The surface this binder covers on its target, a nucleoside 2-deoxyribosyltransferase from Hyphomicrobiales, is mostly helical. Aromatic and aliphatic side chains fill the middle, with charged residues along the edges. Every structure and binding outcome here comes from computation, and none has been measured.

Target sequence: MLLPLGYKRLAELDGANSDSSQGFVAMWFDSSMAEVYEKGIEPAIRDSGYKPIRIDKMEHANNIDDEIIAGIRRSRFVVADFTSEPDKPCGGVYFEAGFALGLNIPVIWSCRANMIDKVHFDTRQYNHITWETPEELRDKLNKRISAIIGDGSYKAI

Starting binder, 66 residues: SSFFSSEFSRFLRILIRFFLPIFSDDDDDSGVTEEEVEEVLEENGALDNPEAAFRALMKFWRRKHQ

This is the structural model for those sequences.
């Protein structure tokens, strides 16, 4: 349900411009995660009234860091999903989440249930959404965004 | 408001906290130390600029994993 204090805190934390209707997605950029994004994360952000932004790392190979920085800087919040193969850490996602957190941009934490124990201790202390299917992720993420950020008003013009 | 030195110190501590554990997993190497991270940031002129710090650490991480 709505948290009046949480909604008010978000506006204060986004002090430079609280009009952003973007939600930035930090996740392992791999074909195995395409369905997770397309059926889980992307629609959850859109269902919450925000525009999902995920940088295509193949398209932006030469300028990827600048695109990530700009994307995070302009976003109302960041969704960080830490799912990866057990021996292929998602270092980029950790940096994106840490960058956002350090700039006081809200971070919503997420990880496939069978990988949550592989998330580093310092990061695991945050309340991750744990999920097994993209549909479960969509529902849980939509509710978490509404609770922490509040519903947005993004609509196509 | 704007980023001043004290606010940047808080930012940097958070960023390094997320950076260090990535190297300290199950490798036999001792991993990357906080001093090594600070040296990387200094060498790249990134001790007072959040975007420069992000770029420097990402570049450093890529070299370790390429």
């Amino acid at each position: 349900m709505l948290l009046p204090l949480g909604y008010k805190r978000l506006a204060e934390l986004d002090g430079a411009n609280s009009d952003s209707s973007q939600g930035f997605v930090a996740m392992w950029f791999d074909s195995s995660m395409a369905e997770v994004y397309e059926k889980g994360i992307e629609p959850a952000i859109r269902d919450s009234g925000y525009k999902p932004i995920r940088i295509d790392k193949m398209e932006h190979a030469n300028n990827i860091d600048d695109e990530i920085i700009a994307g995070i800087r302009r976003s109302r919040f960041v969704v960080a999903d830490f799912t990866s193969e057990p021996d292929k850490p998602c270092g980029g996602v950790y940096f994106e989440a840490g960058f956002a957190l350090g700039l006081n941009i809200p971070v919503i934490w997420s990880c496939r249930a069978n990988m949550i124990d592989k998330v580093h201790f310092d990061t695991r202390q945050y309340n991750h959404i744990t999920w097994e299917t993209p549909e479960e992720l969509r529902d849980k993420l939509n509710k978490r965004i509404s609770a922490i950020i509040g519903d947005g008003s993004y609509k196509a013009i | 408001s704007s980023f001043f030195s004290s606010e940047f110190s808080r930012f940097l501590r958070i960023l390094i906290r997320f950076f260090l554990p990535i190297f300290s997993d199950d490798d036999d190497d001792s991993g990357v130390t906080e001093e090594e991270v600070e040296e990387v940031l200094e060498e790249n002129g990134a001790l007072d600029n959040p975007e420069a710090a992000f770029r420097a650490l990402m570049k450093f991480w890529r070299r370790k994993h390429q």

The binder lays its second helix along target residues Y94 to N104, while its fourth spans target D65 to R73 and also reaches F95 and F99. Each trial makes substitutions in the incumbent, the best design so far, and is judged against it.

Would the R10K, D25N variant be a stronger or a weaker candidate? Result: neither; predicted binding seems equivalent. Binder K10 gives up arginine's hydrogen bond to target N104, and N25 loses a faint contact with target H120. Neither interaction appears essential here.

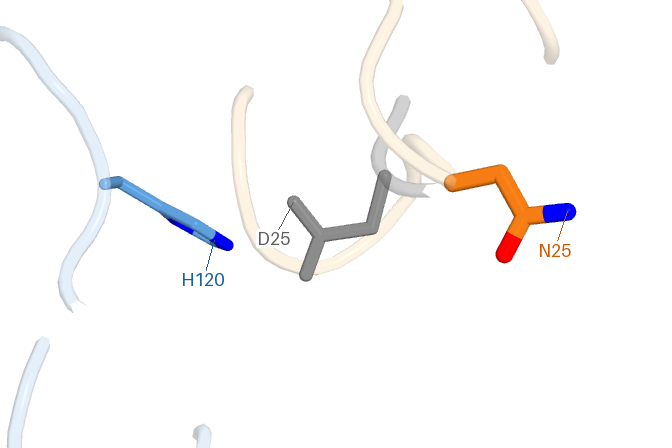
D25N near target H120, with the old side chain gray, the new one orange and target residues blue. The close-ups each come from a single predicted structure, whose polar contacts are dashed; the description keeps to bonds found in a majority of the models.

Do I14T and E51Y leave binding intact? Result: no, they impair predicted binding. Binder T14 still meets target L101 and G102, but is smaller and more polar than isoleucine. Y51 reaches target F99 and trades the salt bridge with target R73 for a hydrogen bond. Either change could be the cost.

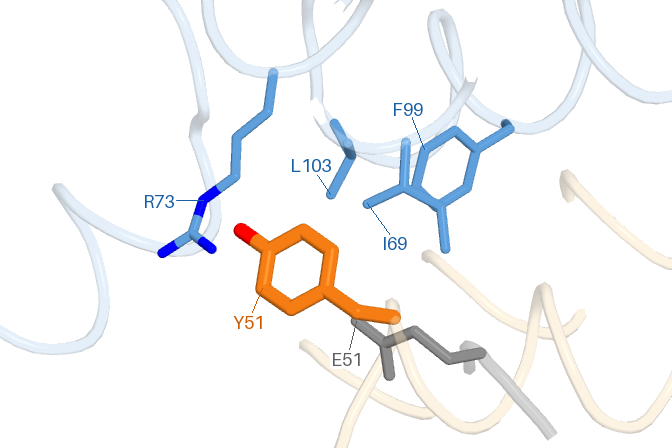
E51Y with target I69, R73, F99 and L103.

How do D25F and F54I rate as a modification? Result: most likely harmful to predicted binding. Binder F25 settles against target P89 and H120, but in the fourth helix, I54 loses the ring's reach to target D65 and I68. New packing at the edge may not repay a loss in the middle.

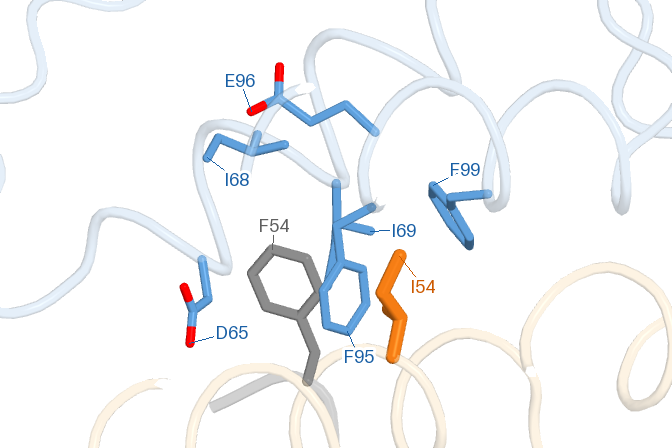
F54I with target D65, I68, I69, F95 and F99.

What's the likely effect of F11N and F54Y? Result: a predicted loss in binding. Binder N11 hydrogen-bonds to target N104 but abandons the hydrophobic contacts with target F99 and L103. Y54 keeps its neighbours except target I68. The binder also shifts position, making blame hard to assign.

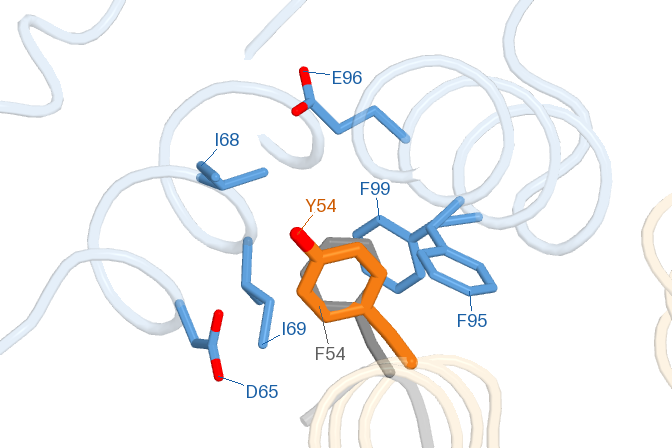
F54Y with target D65, I68, I69, F95 and F99.

Would L15M with E51D make a stronger or a weaker candidate? Result: stronger, the prediction suggests, and this becomes the incumbent. Flexible binder M15 keeps target F99 and adds G98, where the absence of a side chain leaves room. The shorter D51 preserves both the packing against target I69 and the salt bridge to R73. Either could deserve the credit.

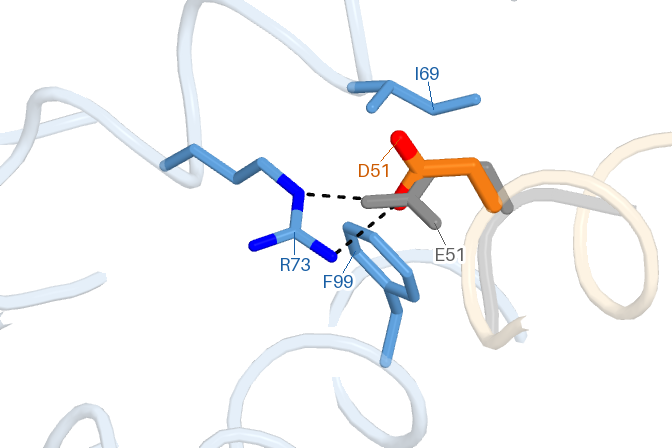
E51D with target I69, R73 and F99.

Does binding survive F18M and D51K? Result: no, predicted binding is severely impaired. Binder F18 rests against target L101, W109 and Y126, whereas M18 meets only Y94 in a shifted complex. K51 replaces a salt bridge with a positive charge beside target R73, which probably repels it.

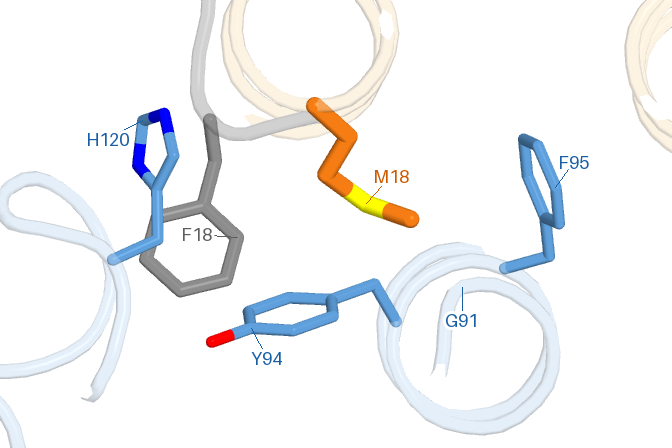
F18M with target G91, Y94, F95 and H120, the old binder laid onto the new pose.

How should we rate F11Y and F54L? Result: harmful, most likely, to modelled binding. Binder Y11 retains phenylalanine's contacts with target F99 and G102, but L54 lets go of target D65, I68 and E96. As with isoleucine, an aliphatic side chain seems to cover this site less well than a ring.

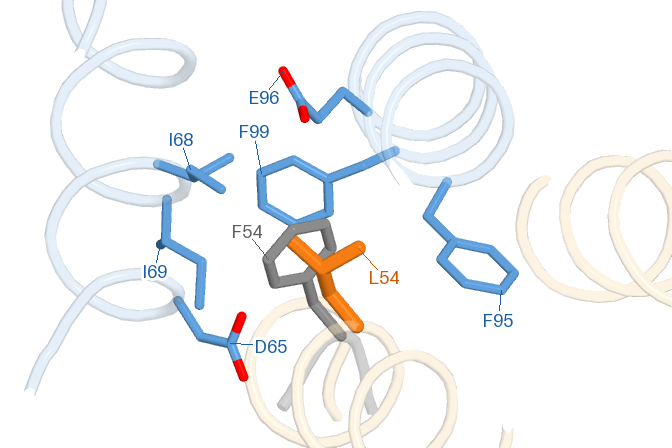
F54L with target D65, I68, I69, F95, E96 and F99.

What are P21L and I22L likely to do? Result: a gain in predicted binding, and both carry forward. The incumbent's P21 has no stable contact, while L21 lies against target Y94 and H120. Binder L22 moves from target Y94 and F95 to G91. Removing a proline may also steady the second helix, though neither substitution is tested alone.

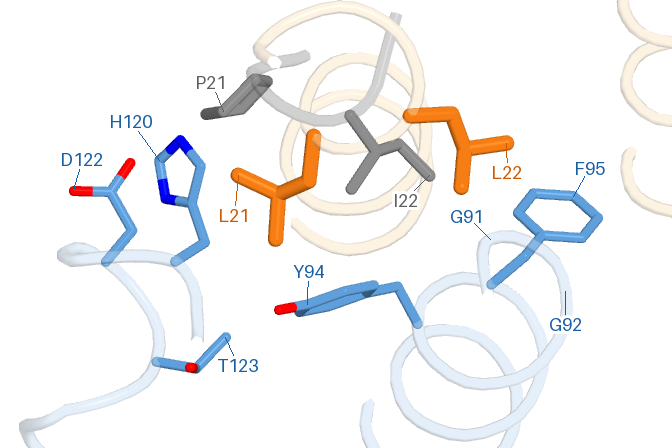
P21L and I22L with target G91, Y94, F95 and H120.

Is the F11V, F19L variant a stronger or a weaker candidate? Result: weaker, by prediction. Binder V11 keeps target G102 and L103 but falls short of F99, while L19 still meets target F95. Nearby, binder L22 gains contacts as I14, F18 and L21 shed some. Removing both rings may loosen the fit of this helix.

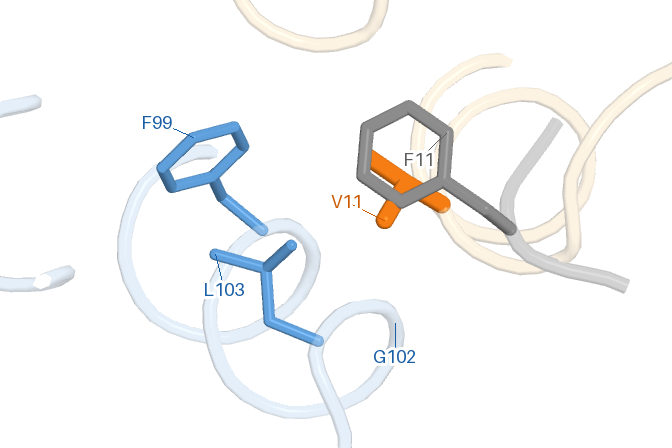
F11V with target F99, G102 and L103.

Do F11H and R62N leave binding intact? Result: no, modelled binding suffers. Binder H11 hydrogen-bonds to the backbone of target G102 but loses F99 and L103. Shorter, neutral N62 drops the salt bridge to target D65. The new hydrogen bond seems too little compensation.

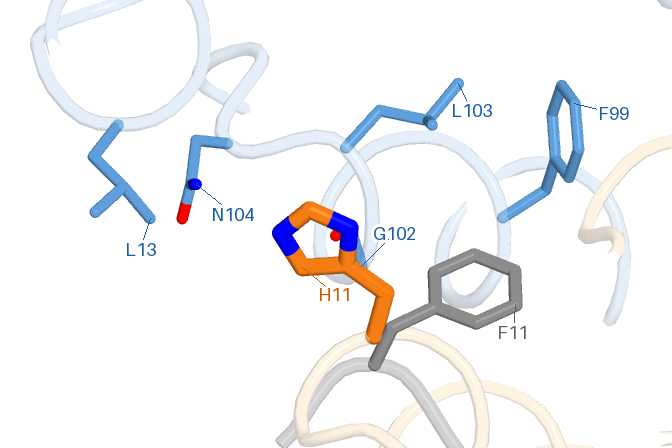
F11H with target F99, G102, L103 and N104.

How do S9P and F54Y rate? Result: most likely beneficial to predicted binding, giving a new incumbent. Binder position 9, in a loop, has no lasting target contact before or after. Y54 holds target D65, I69, F95 and F99 but loses I68, and binder F11 loses target F99 and L103. The contacts don't explain the gain, though proline might stiffen the loop. The earlier setback with F54Y may therefore have come from its partner, F11N.

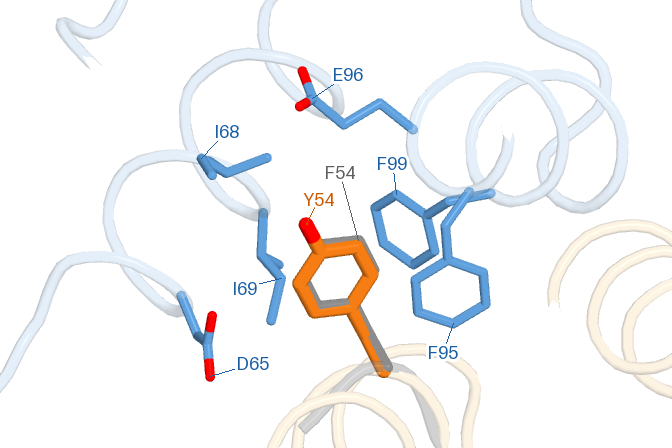
F54Y with target D65, I68, I69, F95 and F99.

What's the likely effect of F18W and L21R? Result: binding is expected to weaken. Binder W18 adds target A97 and Y126 to phenylalanine's contacts. R21 keeps leucine's neighbours and adds a salt bridge to target D122 and a hydrogen bond to T123. More contacts need not mean a better fit: tryptophan may crowd the pocket, or arginine may be costly to pull from water.

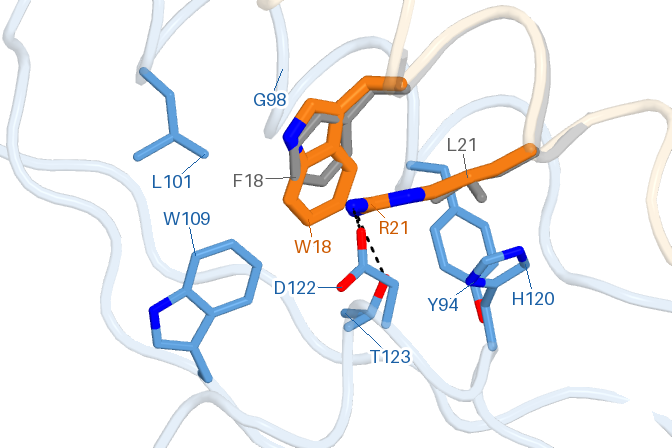
F18W and L21R with target Y94, L101, W109, H120, D122 and T123.

Would F11N with L22V be a stronger or a weaker candidate? Result: weaker, it seems from the model. Binder N11 touches target G102 just as F11 does, and V22 adds target Y94 and F95. However, binder M15 and L57 both lose target F95, and R10 loses its hydrogen bond to the target's L101 backbone, so the damage may be indirect.

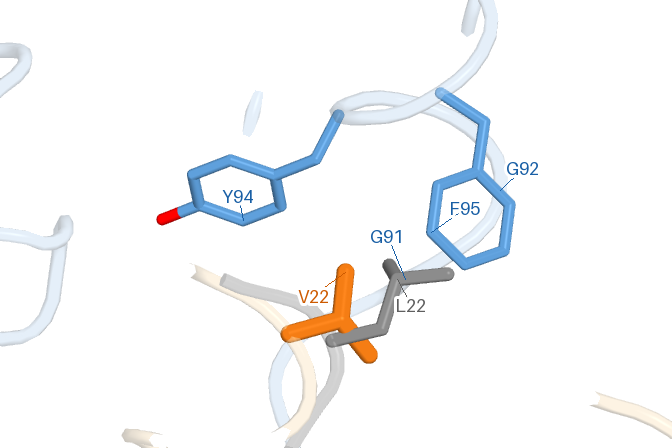
L22V with target G91, G92, Y94 and F95.

Do F11N and F18M preserve binding? Result: no, predicted binding drops sharply. Binder N11 again keeps target G102, while M18 retains most of its pocket but loses target L101. Both variants carrying F18M fare very poorly, suggesting that a flexible chain cannot stand in for this ring.

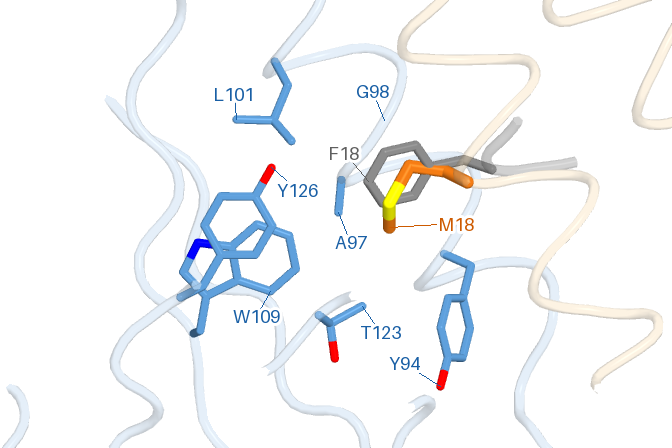
F18M with target Y94, G98, L101, W109 and T123.

How would L21E and L57T rate? Result: very harmful, most likely, to computed binding. Binder E21 makes backbone hydrogen bonds involving target H120 and D122, but leaves Y94 and brings its negative charge close to D122. T57 still touches target F95, with less hydrophobic surface than leucine. Repulsion and poorer burial could both contribute.

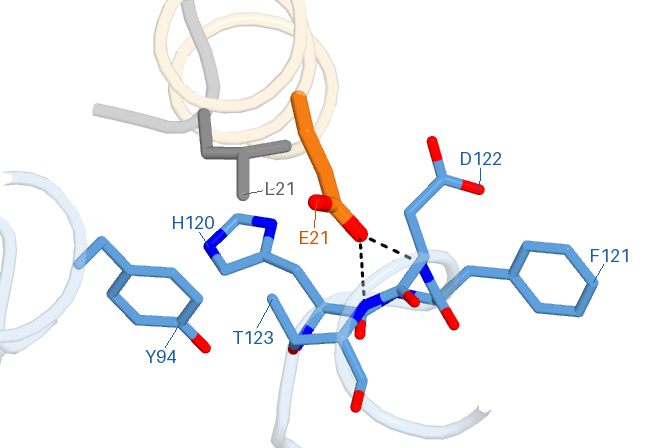
L21E with target Y94, H120, D122 and T123.

What should we expect from S24G and D51E? Result: likely a loss in predicted binding. Binder G24 forfeits only a glancing contact with target H120, and E51 matches aspartate's contacts with target I69 and R73, salt bridge included. Contacts offer little explanation; glycine may destabilize the helix, or the shorter acid may fit better.

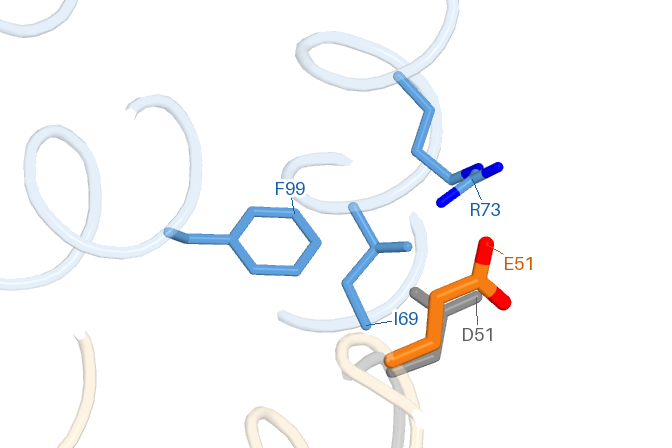
D51E with target I69, R73 and F99.

Would Y54S with L57Y make a stronger or a weaker candidate? Result: far weaker, by prediction. In the incumbent, binder Y54 spans target D65, I69, F95 and F99, and L57 leans on target F95. The variant cannot be placed reliably, so its contacts are unknown. Serine plausibly leaves a cavity that a ring at 57 cannot fill.

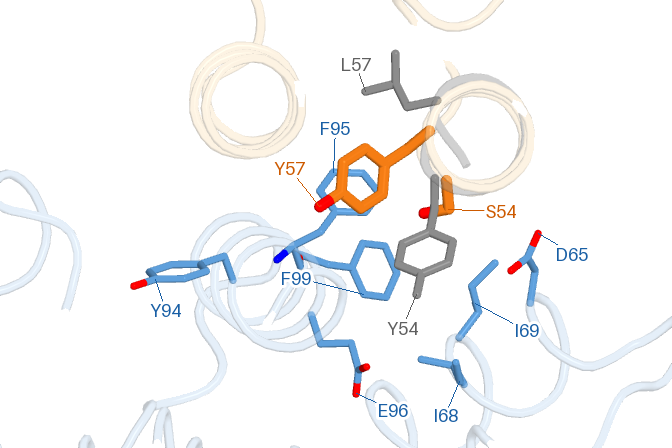
Y54S and L57Y with target D65, I69, F95 and F99, the variant laid onto the earlier design's pose.

The best design overall carries S9P, L15M, P21L, I22L, E51D and F54Y. Its predicted binding is far better than the starting binder's, and its interface is modelled with confidence.

Final binder: SSFFSSEFPRFLRIMIRFFLLLFSDDDDDSGVTEEEVEEVLEENGALDNPDAAYRALMKFWRRKHQ

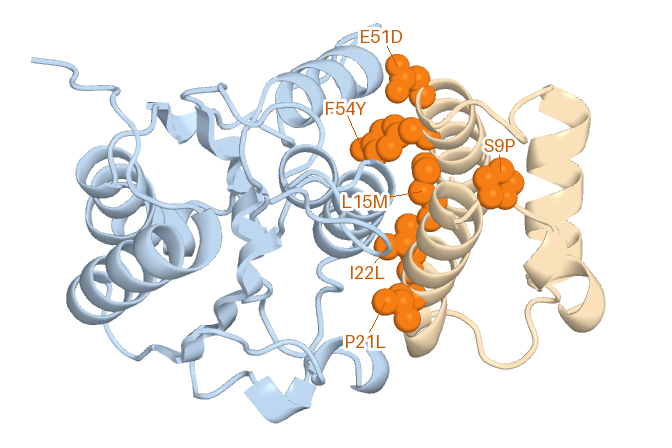
The final complex, with the target pale blue, the binder pale orange and side chains that differ from the start as orange spheres.

What does this target want? The predictions favor hydrophobic coverage from both helices, built around phenylalanine at binder position 18, against target Y94, L101 and W109, and an aromatic ring at 54, against target I69, F95 and F99. Binder M15, F19, L57 and M58 surround target F95, while I14 and leucines at 21 and 22 extend the nonpolar face. Phenylalanine remains the safest choice at 11, despite its sparse final contacts.

At the rim, the predictions favor complementary charges: aspartate at binder 51 facing target R73, and arginines at 55 and 62 facing target D66 and D65. Since substitutions come in pairs, individual preferences remain inferences. The pattern argues against methionine at 18, nonaromatic residues at 54, a positive charge at 51 or a charged residue at 21, and against trading hydrophobic packing for an extra hydrogen bond.